A valine in a loop, flanked by prolines and glutamates, was the landmark of this site on the target, a nuclear transport factor 2 family protein from Alphaproteobacteria. All structures and binding outcomes described here were computed, not measured.

The target sequence was: MYDHSISVEDRAEITELYARYCQYADLCDGEKWAGCFAEDGVFSPSLGPGAGNTYRGREALAGFIAAPERVPLENRHWNTALTLERVGADVSAVCYAFLLRVAGVETPQILGSVTYRDLLTKESGSWRFKERRPTKDS

The starting design, an 84-residue minibinder, was: SEMLKSFFRRIFRPLRSTRNDPERYEIAMNKLRKFIDAYAAEIEAEAARNPDLRDALRAFLRALERPDEVDFDELERLVDLYNR

That valine, target Val71, met Phe7, Arg10 and Pro14 from the binder's first helix. The second helix approached the same loop with Lys31, Phe35, Ala38 and Tyr39. Each mutant was made from the best design so far, the reference, and compared with it.

The first mutant carried p.Lys31Leu. The lysine had hydrogen-bonded to the backbone of target Ala66 and Ala67 while lying against Pro68, Arg70 and Pro72. Given this edit, the model expected greatly diminished binding. No reliable placement emerged, but leucine plausibly kept bulk beside the loop while offering nothing to its backbone carbonyls.

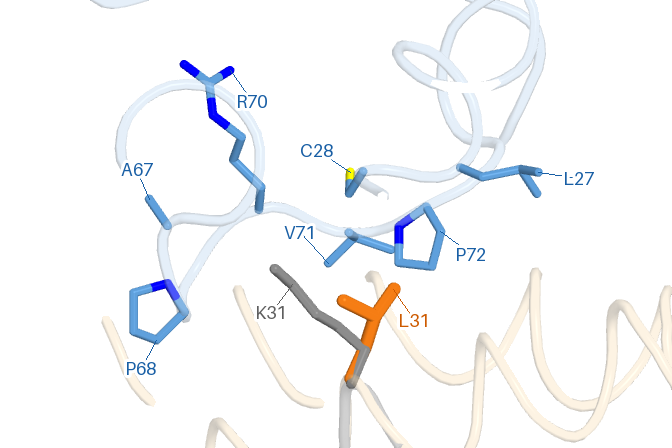
The p.Lys31Leu edit is overlaid on the reference pose near target Pro68, Arg70 and Pro72, with the old side chain gray, the new one orange and target residues blue. The close-ups each come from a single predicted structure, whose polar contacts are dashed; the text follows the consensus of the predictions, so the two can differ.

Next, p.Phe35Asn replaced a second-helix ring that rested on target Glu69. The computed call was far worse. The binder's position became uncertain, perhaps because a short amide could not cover the glutamate's aliphatic stem as the ring had.

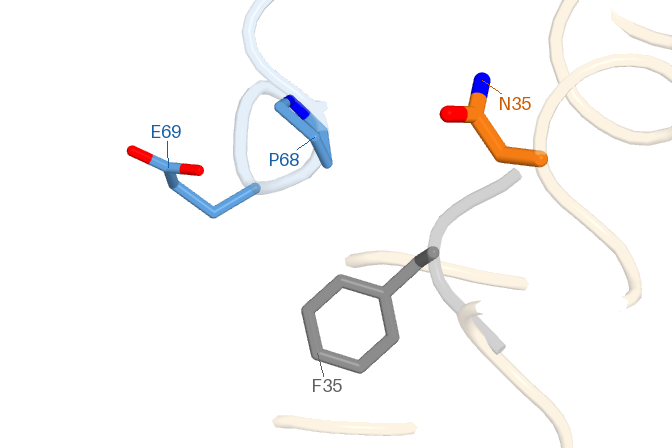
The p.Phe35Asn edit is overlaid on the reference pose beside target Pro68 and Glu69.

One mutant combined p.Phe7Ile, p.Arg10Met and p.Tyr39Pro. Phe7 had touched target Glu69 and Val71, Arg10 had leaned on Val71 and formed a salt bridge with Glu74, and Tyr39 had hydrogen-bonded to Glu69. Relative to the reference, predicted binding deteriorated sharply, with no dependable pose. The lost ring, the lost polar pairings or a proline in the helix could each have contributed.

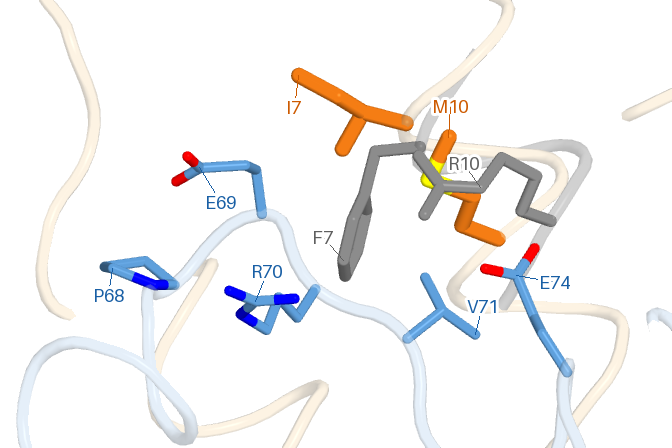
The p.Arg10Met and p.Phe7Ile edits are superposed on the reference near target Glu69, Val71 and Glu74.

With p.Phe35Pro, the ring against target Glu69 was exchanged for proline. Modelled affinity turned out much lower, and the complex was ill defined. Proline lacks the amide hydrogen a helix uses, although the asparagine result suggested that losing the ring was costly in itself.

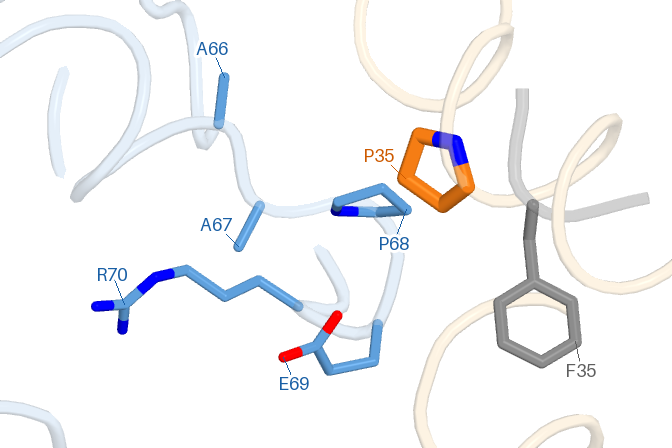
The p.Phe35Pro edit is superposed on the reference beside target Ala66 through Arg70.

Then came p.Arg10Tyr, p.Arg13Leu and p.Lys31Met. These basic residues had respectively paired with target Glu74, touched Gly104 and bonded to the backbone at Ala66 and Ala67. Given all three edits, binding was expected to be severely diminished. Without a credible pose, I could only suspect the missing salt bridge and hydrogen bonds.

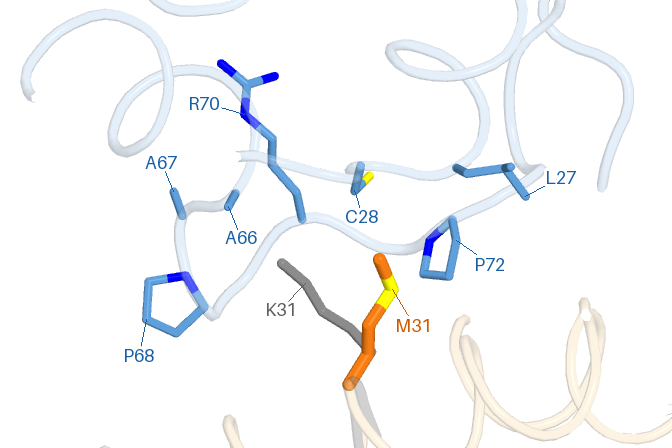
The p.Lys31Met edit is laid onto the reference pose near target Ala66, Ala67 and Pro68.

The edit p.Lys31Asn put a short amide where lysine had reached the backbone of target Ala66 and Ala67. The model's call was much worse, and it found no convincing arrangement. Polarity alone apparently did not replace lysine, perhaps because asparagine occupied space without reaching the same carbonyls.

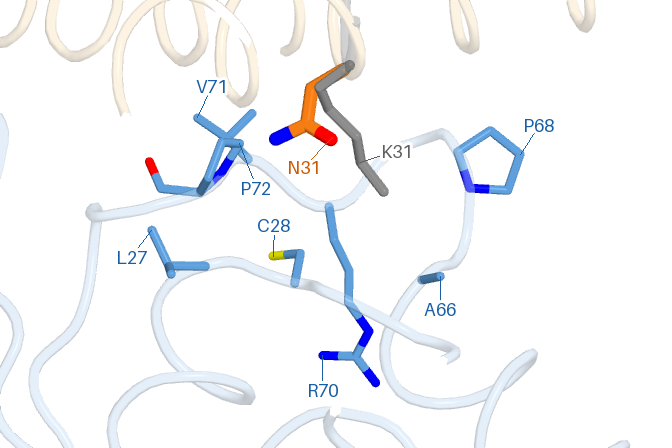
The p.Lys31Asn edit is laid onto the reference pose near target Ala66, Pro68 and Arg70.

Another mutant joined p.Phe7Asn, p.Arg10Ile and p.Arg24Lys. Phe7 and Arg10 had shared target Val71, while Arg24, on the second helix, only grazed target Leu27 and Leu73. Against the reference, computed binding deteriorated greatly. No trustworthy contacts could be read, but uncovering Val71 and losing the Glu74 salt bridge seemed likelier causes than the conservative lysine swap.

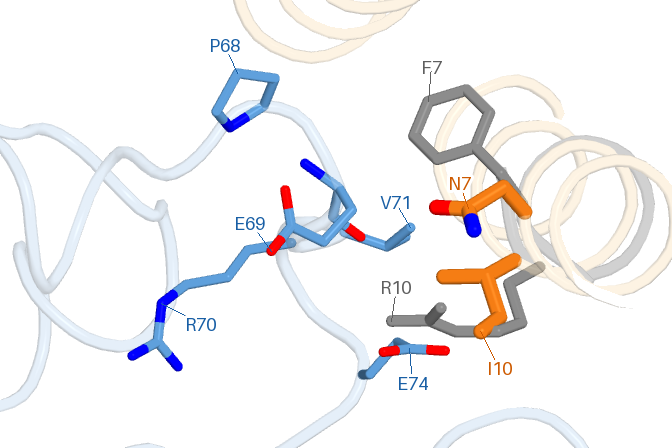
The p.Arg10Ile and p.Phe7Asn edits are overlaid on the reference near target Glu69, Val71 and Glu74.

On its own, p.Phe7Pro replaced the ring lying across target Glu69 and Val71. Predicted affinity came out far lower, with the docking unresolved. Lost aromatic packing and a distorted first helix were both plausible, and proline could not distinguish them.

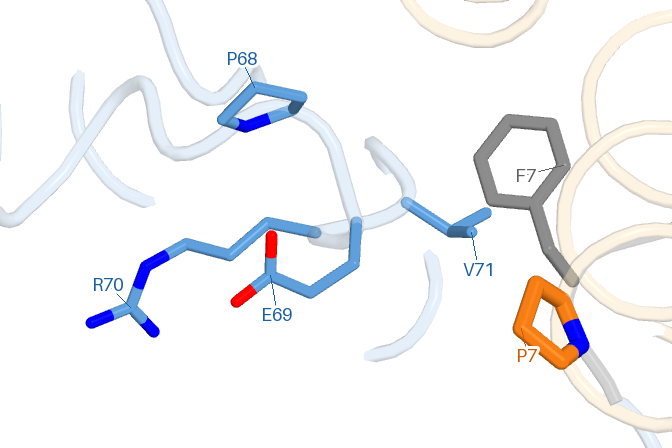
The p.Phe7Pro edit is overlaid on the reference beside target Pro68 through Val71.

The set p.Arg13Lys, p.Pro14Gln and p.Lys31Met altered residues touching, in turn, target Gly104, Val71 and the backbone at Ala66 and Ala67. Given these edits, the model expected much weaker binding and could not place the binder securely. Methionine gave up the lysine's hydrogen bonds and glutamine brought polarity toward a valine, but neither effect was isolated.

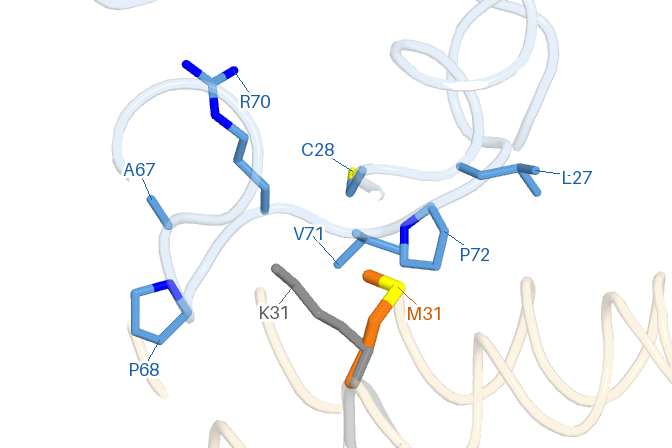
The p.Lys31Met edit is superposed on the reference near target Ala67, Pro68 and Pro72.

In p.Arg10His, p.Ala38Ile and p.Tyr39Trp, the edits fell on the partners of target Glu74, Pro68 and Glu69, respectively. The predicted verdict was far worse, without a settled pose. Histidine, shorter and mostly neutral, probably paired poorly with glutamate, while isoleucine and tryptophan may have crowded the loop.

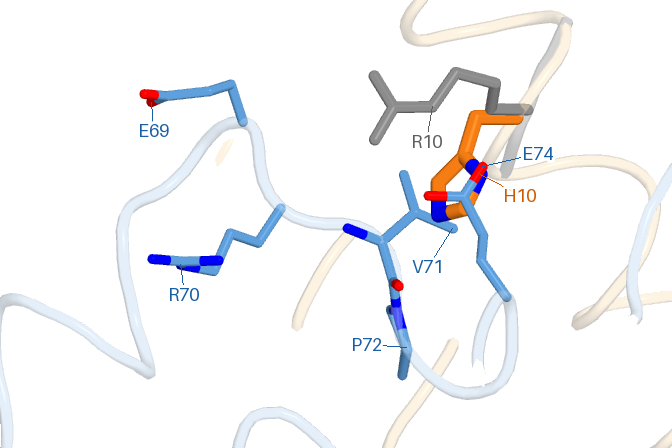
The p.Arg10His edit is superposed on the reference near target Val71 and Glu74.

The single edit p.Pro14Val changed a first-helix proline that touched only target Val71. Relative to the reference, predicted binding improved, and this mutant became the new reference. Val14 kept Val71 and also reached target Leu73 and Glu74, so broader nonpolar coverage was a likely reason, perhaps helped by a more regular helix. The second helix adjusted too. Binder Ile27 gained target Pro72, and Arg24 settled against Leu73, though near the like charge of target Arg76. Binder Lys31 lost its bond to Ala66 and its packing against Arg70.

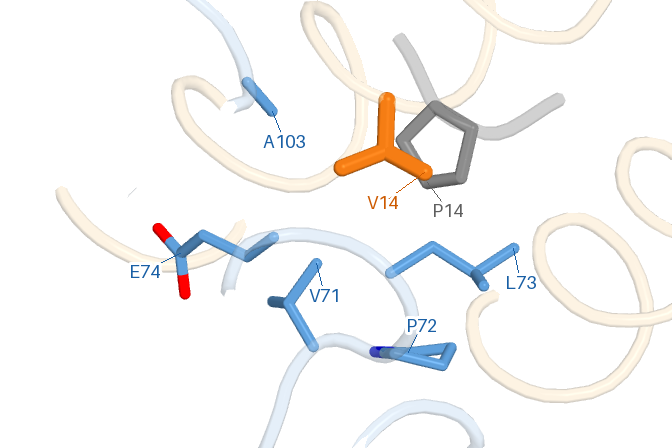
The p.Pro14Val edit is shown with target Val71, Leu73 and Glu74.

On that background, p.Lys31Glu reversed the charge of a lysine that now bonded to the backbone of target Ala67 and Arg70 and touched Pro68 and Pro72. Computed affinity turned out much lower. Glutamate lay against Arg70 and Pro72 without those hydrogen bonds, presumably because a carboxylate cannot donate to carbonyl oxygens and tends to repel them.

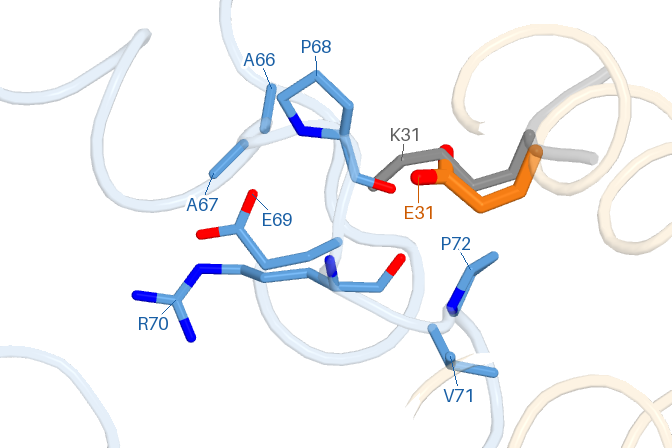
The p.Lys31Glu edit appears beside target Ala66 through Pro72.

The edit p.Lys34Arg concerned a second-helix residue with no consistent target contact. Given this swap, the model expected essentially unaltered binding, and the reference stayed. Arginine found no lasting partner either, which probably explained the indifference.

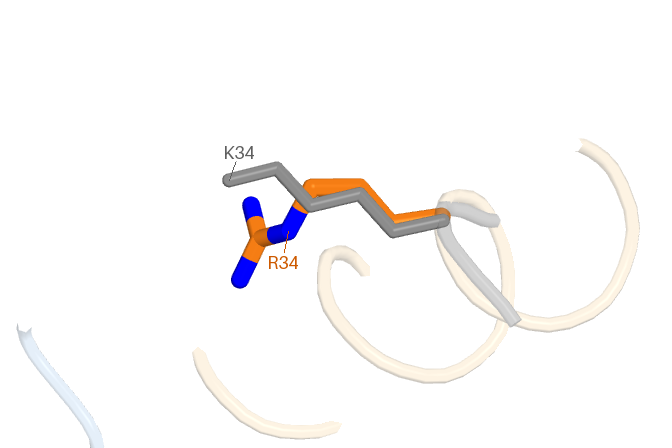
The p.Lys34Arg edit is shown with no target residue near enough to draw.

Together, p.Arg10Asn, p.Val14Ala and p.Ala38Gly shortened the binder's partners for target Glu74, for Val71 and Leu73, and for Pro68. The computed call was far worse, and no firm pose remained. The smaller side chains likely surrendered both packing and the salt bridge, while glycine may have loosened the helix.

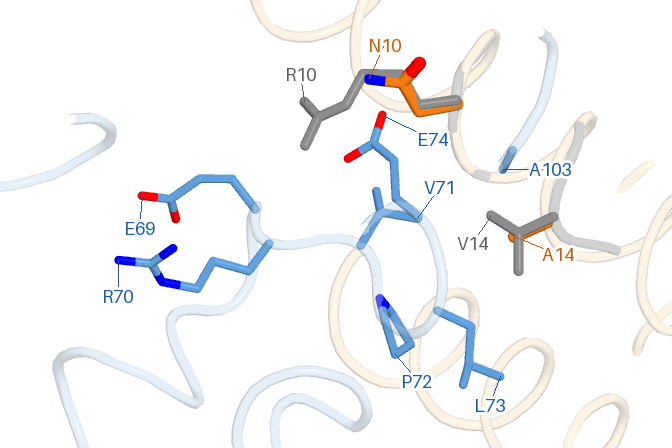
The p.Arg10Asn and p.Val14Ala edits are laid onto the reference pose near target Val71, Leu73 and Glu74.

With p.Ile27Val, a second-helix side chain resting on target Leu27 and Pro72 lost one carbon. Predicted binding persisted about unchanged, so the reference kept isoleucine. Valine held both neighbours and also touched target Leu73, suggesting that either beta-branched residue fitted this hydrophobic patch.

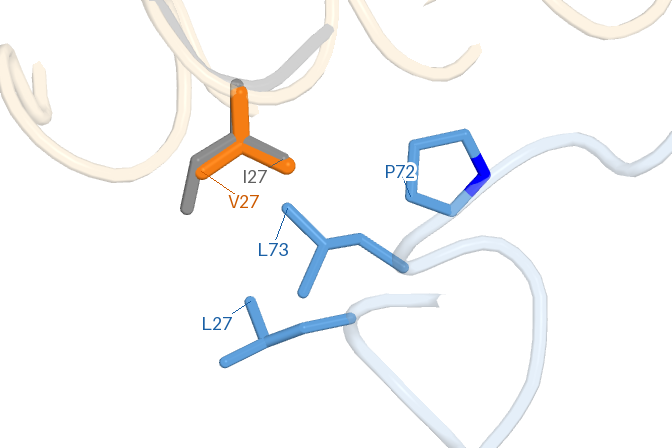
The binder's p.Ile27Val edit appears with target Leu27, Pro72 and Leu73.

A further mutant carried p.Arg10His, p.Arg13Ser and p.Lys31Asn. Arg10 had paired with target Glu74, Arg13 had touched Gly104 close to target Arg101, and Lys31 had bonded to the loop backbone. Modelled affinity proved far lower, with no reliable contacts to inspect. Any relief of repulsion near Arg101 was apparently outweighed, and the asparagine edit alone had already been costly in the starting design.

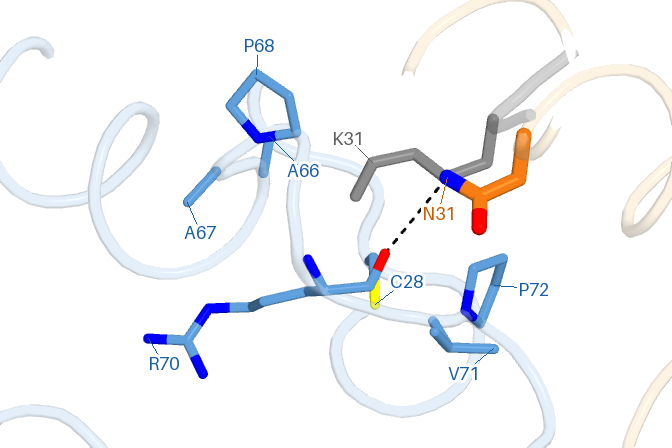
The p.Lys31Asn edit is shown near target Ala67, Pro68 and Arg70.

The combination p.Phe7Tyr, p.Lys31Gly and p.Lys34Arg changed the ring on target Glu69 and Val71, the lysine bonded to the backbone of Ala67 and Arg70, and the lysine without a steady partner. Given these edits, the model expected greatly improved binding, and all three joined Val14 in the new reference. Tyr7 kept the ring's contacts, Gly31 just brushed target Pro72, and Arg34 skimmed target Cys28, Pro68 and Pro72. Binder Arg10 also came near the like charge of target Arg101.

These contacts did not explain so large a gain. Removing the side chain at position 31 may have let the helix sit closer to the loop, whereas the other replacements had kept bulk without lysine's bonding. Still, neither glycine nor tyrosine was tested alone, and the arginine, neutral by itself, could have behaved differently in their company.

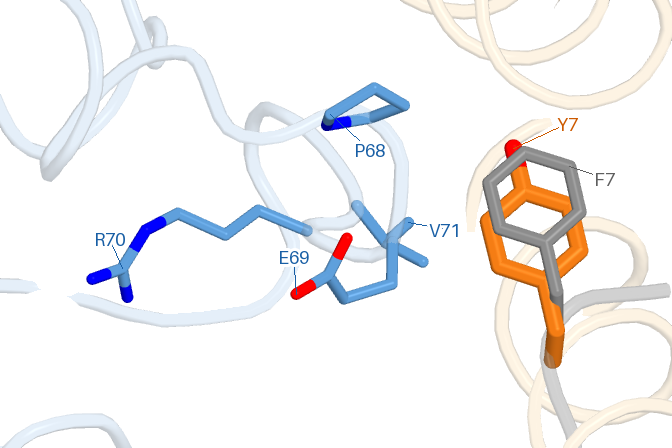
The p.Phe7Tyr edit appears beside target Pro68 through Val71.

Next, p.Arg13Gln neutralized the first-helix residue that touched target Gly104 near Arg101. The model's call was no real difference, and the edit was not kept. Glutamine escaped the like-charge pairing and touched target Ala103 as well as Gly104, but binder Arg10 lost its packing against Glu74. These small changes may have cancelled.

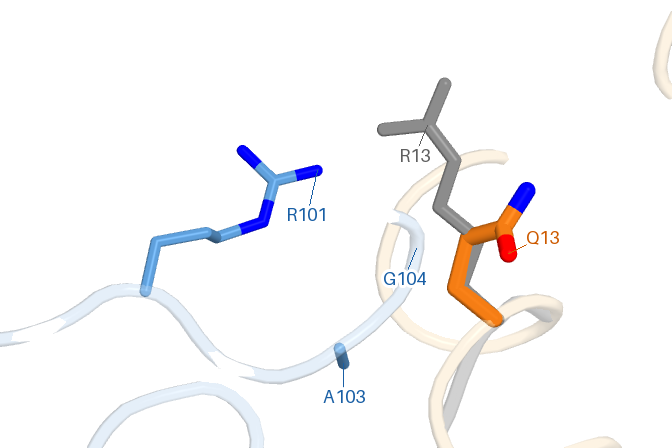
The p.Arg13Gln edit is shown with target Arg101, Ala103 and Gly104.

The edit p.Ile27Leu moved the branch point of a binder side chain that now touched target Leu27, Pro72 and Leu73. Relative to the reference, predicted binding deteriorated, and isoleucine stayed. The new residue met both target leucines but lost Pro72. Since valine had kept that contact on the previous background, branching near the backbone probably suited the spot better.

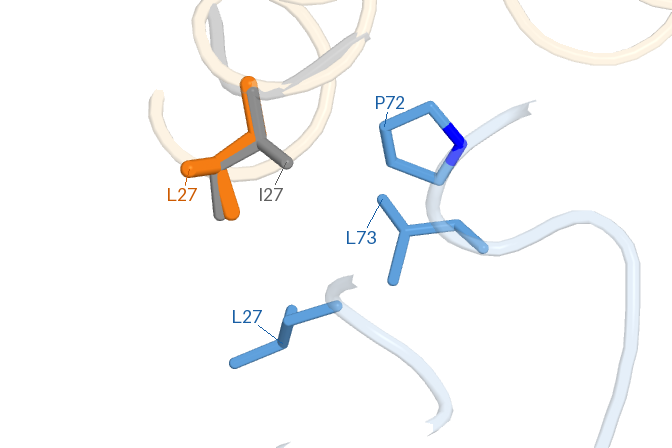
The binder's p.Ile27Leu edit appears with target Leu27, Pro72 and Leu73.

The best design overall carried p.Phe7Tyr, p.Pro14Val, p.Lys31Gly and p.Lys34Arg. It was predicted to bind far better than the start, with a confidently modelled interface.

Its sequence was: SEMLKSYFRRIFRVLRSTRNDPERYEIAMNGLRRFIDAYAAEIEAEAARNPDLRDALRAFLRALERPDEVDFDELERLVDLYNR

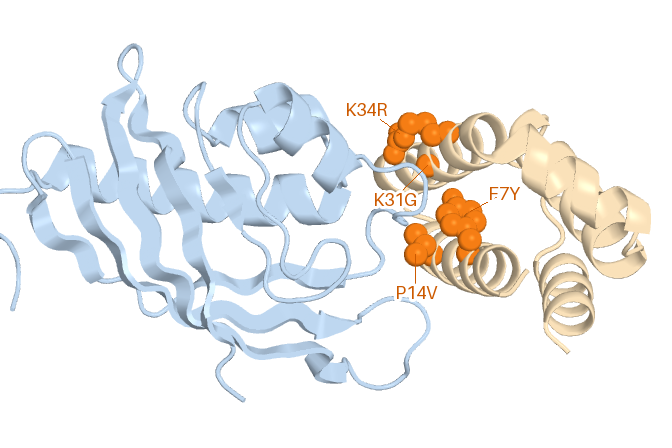
The whole final complex is shown with the target pale blue, the binder pale orange and side chains differing from the start as orange spheres.

The predictions favored a binder whose two helices covered the target loop from Pro68 to Glu74. On the first helix, that meant an aromatic ring at position 7 against Glu69 and Val71, arginine at 10 paired with Glu74, and valine at 14 spanning Val71 and Leu73. On the second, it meant a beta-branched hydrophobe at 27, phenylalanine at 35 against Glu69, alanine at 38 against Pro68, and tyrosine at 39 bonded to Glu69. The case for positions 10, 38 and 39 was less direct, since they were only changed alongside others. Position 13 accepted glutamine, and 34 took either basic residue.

At binder position 31, the predictions favored glycine in the company of Tyr7 and Arg34, and otherwise a lysine able to reach the target backbone. They argued against leucine, asparagine or glutamate there, against leucine at 27 and proline at 7 or 35, and against combinations that uncovered target Val71 or gave up the salt bridge to Glu74.